Interviewer: A phenylalanine sits in a strand of our target, a DUF2577 domain-containing protein from Clostridium, just where a nanobody's CDR3 loop is modelled to land.

The target is: MSYDIDFAKEIRGRDNESYMGVIVGIVAKENPLIISIYNGEGLFTGDNLYICKSVTEYHIPFSLSCPDGQVTGTITHEGVKTGERVACIATEDNQKLFVIDKLV

The starting nanobody is: EVQLVESGGGVVQPGGSLRLSCAASGFTFSDKSMYWYRQAAGIERELIASIDPDGEITYVKSVKGRFTISRDNSENTMYLQMNSLRAEDTGLYYCATTRPSDGTGLIRFHWGQGTLVTVSS

Structure prediction before any mutation:
Amino acid sequence: MSYDIDFAKEIRGRDNESYMGVIVGIVAKENPLIISIYNGEGLFTGDNLYICKSVTEYHIPFSLSCPDGQVTGTITHEGVKTGERVACIATEDNQKLFVIDKLV
Amino acid sequence: EVQLVESGGGVVQPGGSLRLSCAASGFTFSDKSMYWYRQAAGIERELIASIDPDGEITYVKSVKGRFTISRDNSENTMYLQMNSLRAEDTGLYYCATTRPSDGTGLIRFHWGQGTLVTVSS
Repeated sequence: MSYDIDFAKEIRGRDNESYMGVIVGIVAKENPLIISIYNGEGLFTGDNLYICKSVTEYHIPFSLSCPDGQVTGTITHEGVKTGERVACIATEDNQKLFVIDKLV
Repeated sequence: EVQLVESGGGVVQPGGSLRLSCAASGFTFSDKSMYWYRQAAGIERELIASIDPDGEITYVKSVKGRFTISRDNSENTMYLQMNSLRAEDTGLYYCATTRPSDGTGLIRFHWGQGTLVTVSS
């Protein structure tokens, strides 16, 4: 093999190792939210989490007009629960973790 | 050097009980949150219970009401009392505590070697 071929392989190997991917986290605690990642090897919490709305609890009020009067209620979107799996993306150098959505 | 040594695992029938211990050394035990994790074959390691220095306790739903975590700071030991054991509780049980920050947002652990719990009918 020539010198130029070996050098090119070295450079390509480094570039391929910089891929970012989606990782699976486990909800370790709900309030405050703590996410366990890397097969339990680490946690993220507090200001180091960026949390998508789909994993939070929120409430949607509704009101229906009926012949007998008004019917009201609330639709609750439940947040993630301890033990549930979530799709996550960690920033380079593990500074922050994005929590994207619950997995089924 | 931080050391965590689990003990108390064994074979038990469904509905039975076991008490696990985690003997700790190499750090100020009373200042640290302590954790129990378990790992069944082919499954990622999962947190099951935690206890902080102030005594605040967290359980996952699958063990709440059946397992009791506790700590004895005078003996540098954490415990897990496991009652009403089920086949799905079978696995390797680890104690853990956090490592010092490395300047990132990632919190890493020191781990013990684990103690095996087998619940078989």

How do they meet?

Designer: That residue is target Phe44. Binder Leu106 rests against it and against target Ile37, Tyr38, Gly42 and Asn94, while CDR2 reaches target Lys29. Numbering is sequential along each chain, without an antibody scheme. All structures and outcomes here are computed, so they are plausible estimates rather than measurements.

Interviewer: Taking the start as our incumbent, sum up the binding effect of p.Gly105Tyr with p.Leu106Phe.

Designer: A predicted decline. In the incumbent, both CDR3 residues form backbone hydrogen bonds with target Asn94. The variant cannot be placed reliably. Replacing a flexible glycine may distort the loop, but the two changes aren't separated.

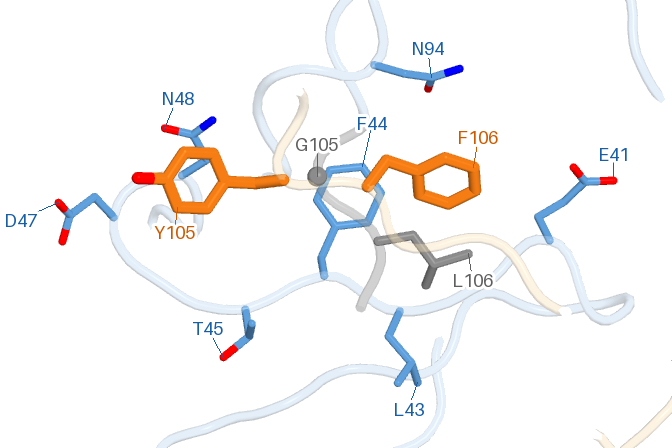
The changes p.Gly105Tyr and p.Leu106Phe near target Leu43, Phe44 and Asn94, with old side chains gray, new ones orange and target residues blue. Each close-up shows one of several predicted models, with close polar atoms joined by dashes; the text goes by what most predictions agree on, which may be fewer bonds.

Interviewer: If we swap in p.Leu106Asn, does the binder hold on differently?

Designer: Yes, it is predicted to lose hold, and its position becomes uncertain. Asparagine is about leucine's size but polar, so it probably suits the greasy surface of target Ile37, Tyr38 and Phe44 poorly.

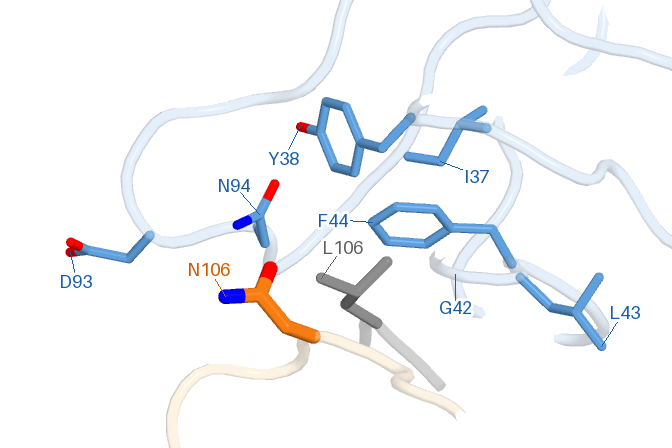
The change p.Leu106Asn, overlaid on the incumbent's pose, near target Ile37, Tyr38 and Phe44.

Interviewer: Would p.Gly105Tyr with p.Leu106Ile disrupt binding?

Designer: Yes, modelled binding suffers, with no dependable placement. Isoleucine keeps the hydrophobic character that faces target Phe44, so suspicion falls on the tyrosine, although isoleucine's branching near the backbone could also matter.

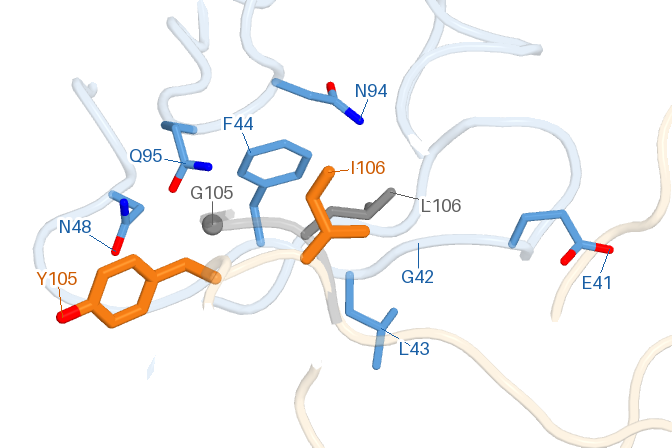
The changes p.Gly105Tyr and p.Leu106Ile near target Phe44, Asn94 and Gln95.

Interviewer: What is the short verdict on p.Lys32Gln with p.Leu106Asn?

Designer: An expected decline. Binder Lys32, in CDR1, has no consistent partner on the target, and the variant finds no clear seat. The asparagine is unfavorable alone, which may be explanation enough.

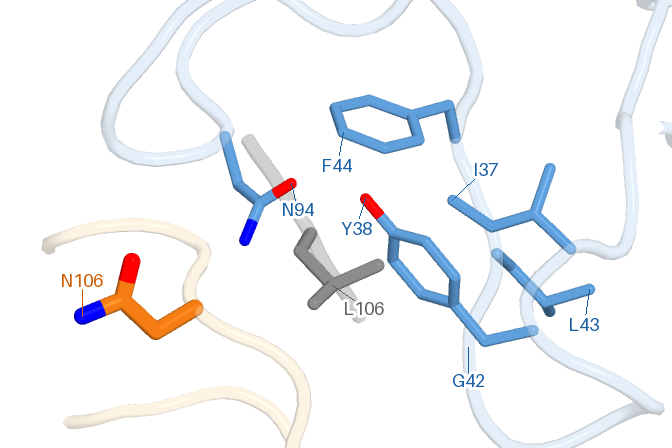
The change p.Leu106Asn, overlaid on the incumbent's pose, near target Tyr38, Phe44 and Asn94.

Interviewer: Do p.Tyr59Pro, p.Gly105Ala and p.Phe109Asp together alter the grip?

Designer: Yes, the predicted grip weakens. In the incumbent, CDR2's Tyr59 grazes target Thr82, Gly105 bonds to target Asn94, and CDR3's Phe109 covers target Gly42 and Leu43. The variant's arrangement is unresolved. A constrained backbone or a charge replacing the ring could be responsible.

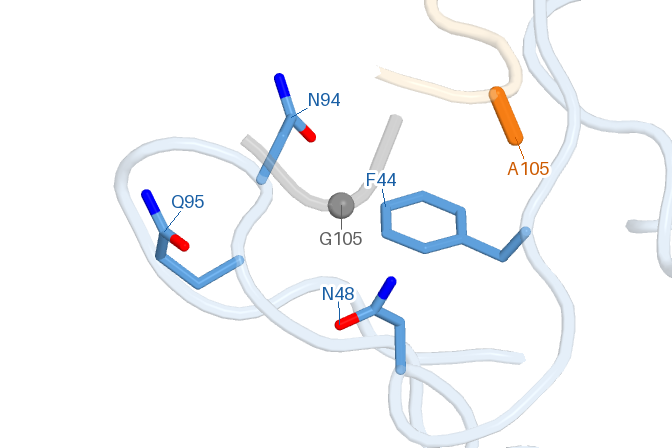
The change p.Gly105Ala, overlaid on the incumbent's pose, near target Phe44, Asn94 and Gln95.

Interviewer: Would p.Tyr59Phe with p.Ile107Leu disturb binding?

Designer: No, it enhances predicted binding and becomes the incumbent. Binder residue 59 still only brushes target Thr82. In CDR3, Leu107 keeps the backbone hydrogen bond to target Leu43 but loses isoleucine's packing there, so the local contacts don't explain the gain.

Elsewhere, binder Tyr35 now leans on target Leu43, binder Tyr37 hydrogen-bonds to target Ser36, and binder Asp52 forms a salt bridge with target Lys29. Binder Trp111 loses its hydrogen bond to target Glu41. Perhaps the whole nanobody settles differently.

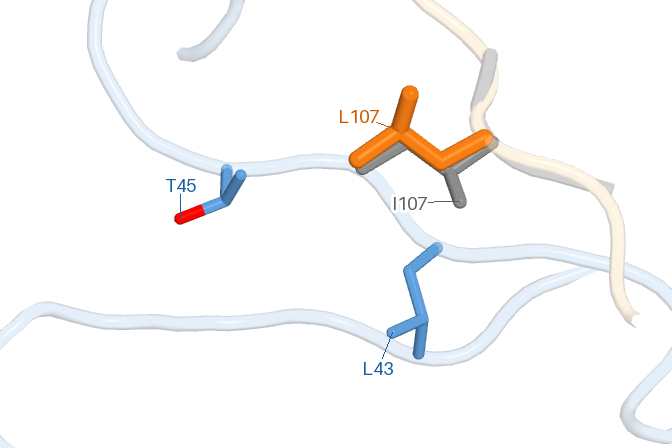
The change p.Ile107Leu near target Leu43 and Thr45.

Interviewer: Briefly, what follows from p.Tyr35Glu with p.Phe59Tyr?

Designer: A large predicted decline, without a trustworthy placement. CDR1 trades the ring lying on target Leu43 for a carboxylate, probably a poor partner for hydrocarbon. The reversion at binder position 59 affects only a marginal contact, though it may contribute.

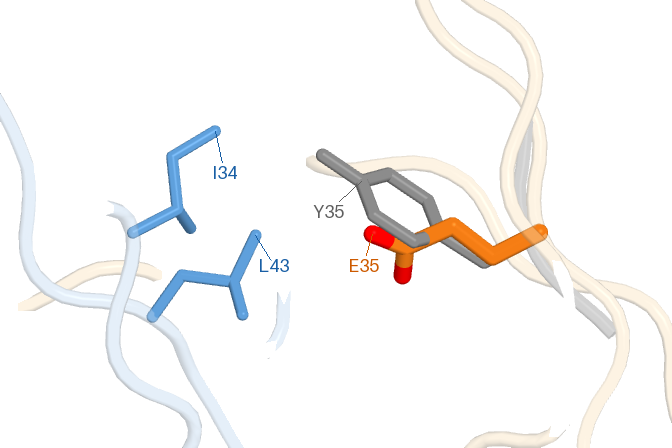
The change p.Tyr35Glu, overlaid on the incumbent's pose, near target Ile34 and Leu43.

Interviewer: With p.Thr58Leu and p.Gly103His swapped in, is the hold any different?

Designer: Yes, it is computed to be far weaker. In the incumbent, CDR2's Thr58 sits against target Thr82, and CDR3's Gly103 makes a backbone hydrogen bond to target Gln95. Both replacements are bulkier and might crowd those spots, but the variant's geometry is too uncertain to tell.

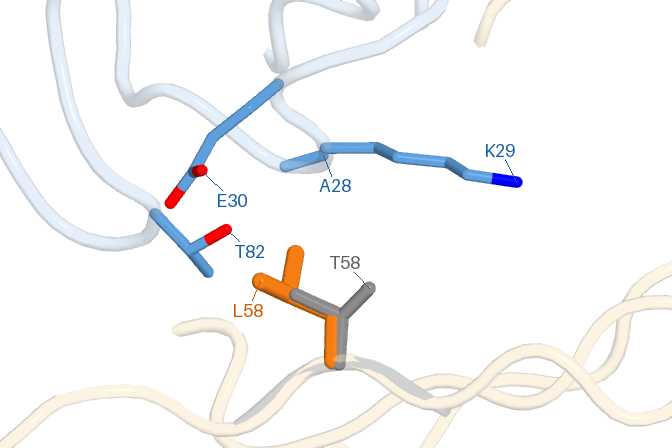
The change p.Thr58Leu, overlaid on the incumbent's pose, near target Ala28, Lys29 and Thr82.

Interviewer: Would p.Leu106Phe with p.Arg108Trp disrupt binding?

Designer: No, modelled binding improves, and both changes carry forward. Binder Phe106 gives up leucine's contacts with target Asn94, keeps target Tyr38, Gly42 and Phe44, and, relative to the incumbent, adds target Ile37, Glu41 and Leu43. Binder Arg108 only skims target Glu41 and Gly42, whereas Trp108 presses on that glutamate, as binder Phe109 now does.

Broad rings seem to cover this surface well, though neither change earns sole credit. This also suggests that Tyr105 is the liability in the earlier pairing with Phe106.

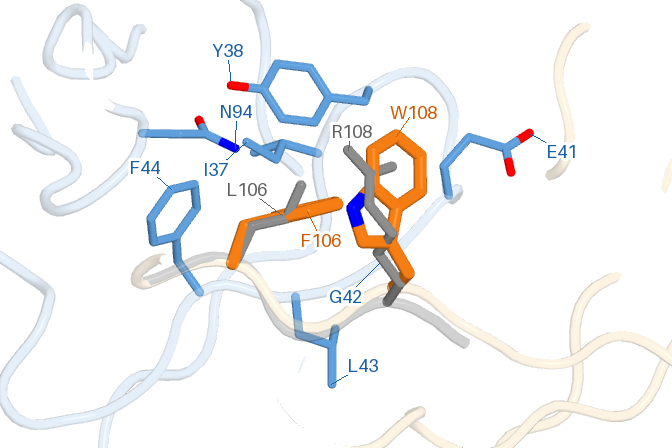
The changes p.Leu106Phe and p.Arg108Trp near target Tyr38, Glu41 and Phe44.

Interviewer: Sum up p.Ser50Gly, p.Glu56Asp and p.Thr58Asn together.

Designer: A predicted improvement, and our new incumbent. All lie in CDR2. Position 50 loses its faint touch on target Ala28, and the shorter Asp56 preserves the salt bridge to target Lys29. Position 58 exchanges a hydrogen bond to target Ala28's backbone for packing against target Lys29 and Thr82. The contacts don't single out a cause.

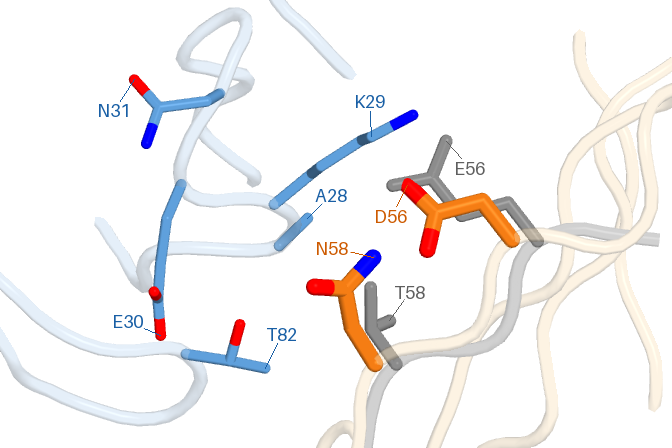
The changes p.Thr58Asn and p.Glu56Asp near target Ala28, Lys29 and Thr82.

Interviewer: Does the binder hold differently with p.Asp56Arg, p.Asn58Gly and p.Phe106Ser?

Designer: Yes, it is expected to hold far less well, and no convincing arrangement emerges. Arginine puts a positive charge where an acid pairs with target Lys29, glycine removes the side chain against target Thr82, and serine removes the ring against target Phe44. Any of these could hurt.

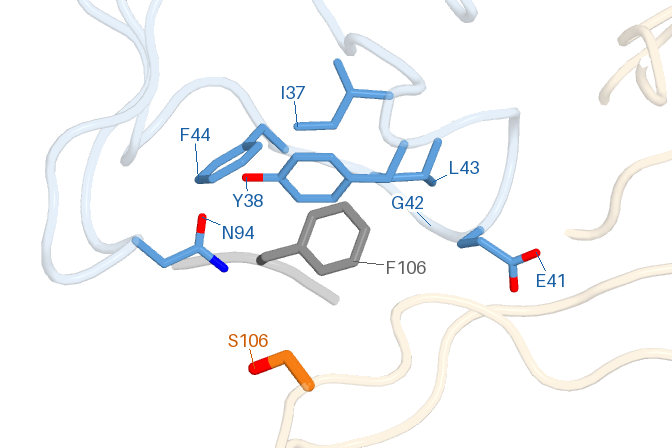
The change p.Phe106Ser, overlaid on the incumbent's pose, near target Ile37, Tyr38 and Phe44.

Interviewer: Would p.Asp52Tyr interfere with binding?

Designer: No, it strengthens predicted binding and is kept. This CDR2 residue gives up its salt bridge to target Lys29, instead lying against the lysine and hydrogen-bonding to target Ala28's backbone. Binder Asn58 also gains a bond to that backbone, and replaces its packing on target Thr82 with a hydrogen bond. With binder Asp56 already answering the lysine's charge, a ring with a hydroxyl plausibly offers more than another acid.

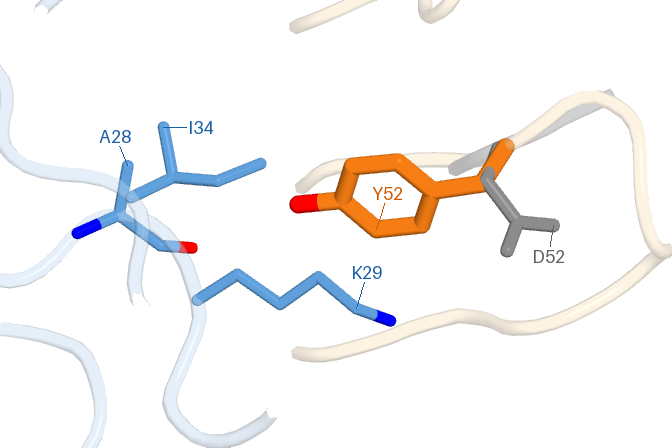
The change p.Asp52Tyr near target Ala28, Lys29 and Ile34.

Interviewer: What does p.Phe106Thr do?

Designer: A steep computed decline, leaving the binder's placement in doubt. Small, polar threonine presumably cannot replace a ring spanning from target Ile37 to Phe44.

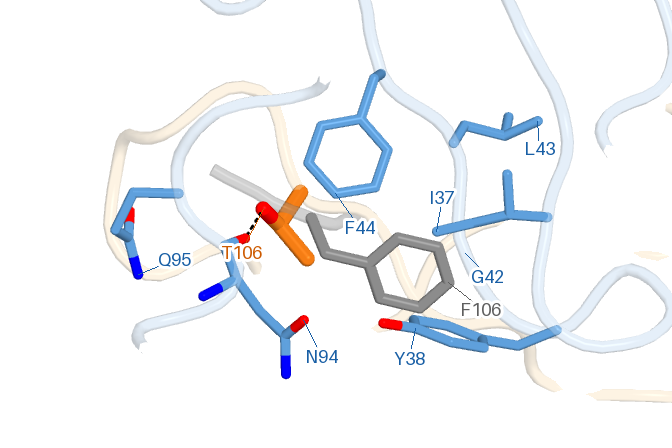
The change p.Phe106Thr near target Ile37, Tyr38 and Phe44.

Interviewer: If we introduce p.Tyr52Met and p.Asp56Glu, does the grip shift?

Designer: Yes, the predicted grip is far weaker. Binder Glu56 retains the salt bridge to target Lys29, but Met52 hardly reaches that lysine and lacks tyrosine's bond to target Ala28. Binder Asn58 loses its hydrogen bonds to target Ala28 and Thr82, and binder Gly105 its bond to target Gln95. Losing tyrosine seems the likelier cause, though the longer acid may contribute.

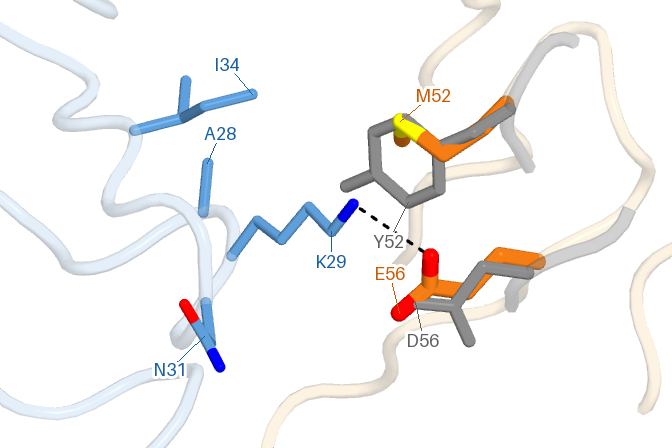
The changes p.Tyr52Met and p.Asp56Glu near target Ala28, Lys29 and Asn31.

Interviewer: Would p.Phe106His with p.Leu107Met disrupt binding?

Designer: Yes, severely in the prediction, which offers no reliable complex. Histidine's more polar ring may suit the patch around target Phe44 less well. Methionine could in principle keep the backbone bond to target Leu43, but its effect isn't isolated.

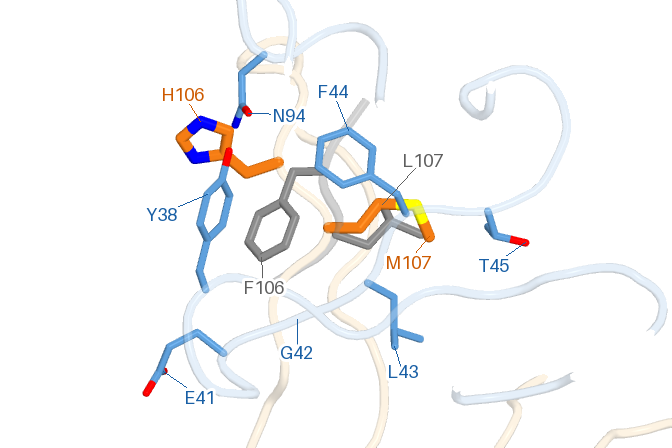
The changes p.Phe106His and p.Leu107Met, overlaid on the incumbent's pose, near target Tyr38, Leu43 and Phe44.

Interviewer: What is the brief verdict on p.Phe106Trp?

Designer: A large predicted decline. Tryptophan still meets target Ile37, Tyr38 and Phe44 and reaches target Arg12, but leaves target Glu41, Gly42 and Leu43. Binder Tyr37 gains contact with target Gly40, while binder Gly105 loses its bond to target Gln95. The bigger ring probably fits only by shifting the loop.

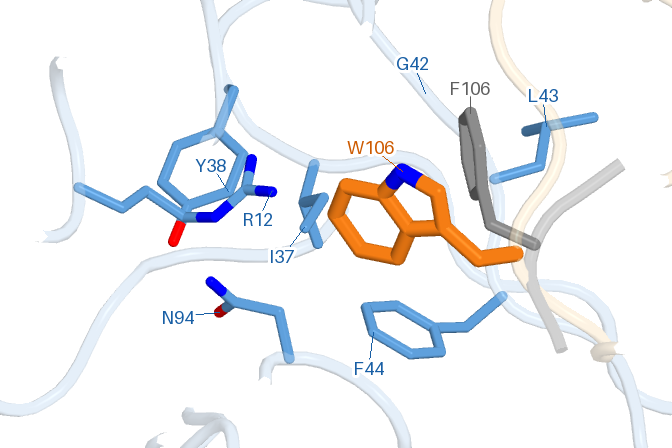
The change p.Phe106Trp near target Arg12, Ile37, Tyr38 and Phe44.

Interviewer: Which design comes out best?

Designer: The incumbent carrying p.Ser50Gly, p.Asp52Tyr, p.Glu56Asp, p.Thr58Asn, p.Tyr59Phe, p.Leu106Phe, p.Ile107Leu and p.Arg108Trp. It is predicted to bind far better than the start, with moderate confidence in its interface.

Its sequence is: EVQLVESGGGVVQPGGSLRLSCAASGFTFSDKSMYWYRQAAGIERELIAGIYPDGDINFVKSVKGRFTISRDNSENTMYLQMNSLRAEDTGLYYCATTRPSDGTGFLWFHWGQGTLVTVSS

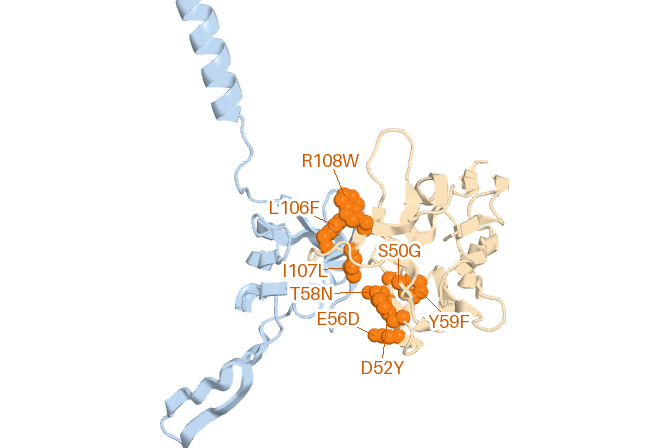
The whole final complex, with the target pale blue, the binder pale orange and side chains that differ from the start as orange spheres.

Interviewer: So what does this target want from a binder?

Designer: The predictions favor a CDR3 that combines aromatic packing with backbone hydrogen bonds. Binder position 106 does best as phenylalanine, against target Ile37, Tyr38 and Phe44, with leucine workable. Binder Leu107 and Phe109 pair with the backbone of target Leu43 and Glu41, while binder Trp108 and Tyr35 lay rings against that stretch. Binder Gly103 and Gly105 let the backbone approach target Asn94 and Gln95.

Around target Ala28, Lys29 and Thr82, they favor tyrosine at binder position 52, an acid at 56 and a small hydrogen-bonding side chain such as asparagine at 58.

They disfavor small polar residues or oversized tryptophan at binder position 106. Less certainly, because those changes come in combinations, they argue against replacing the glycines at 103 and 105, putting acids at 35 or 109, or facing target Lys29 with a positive charge.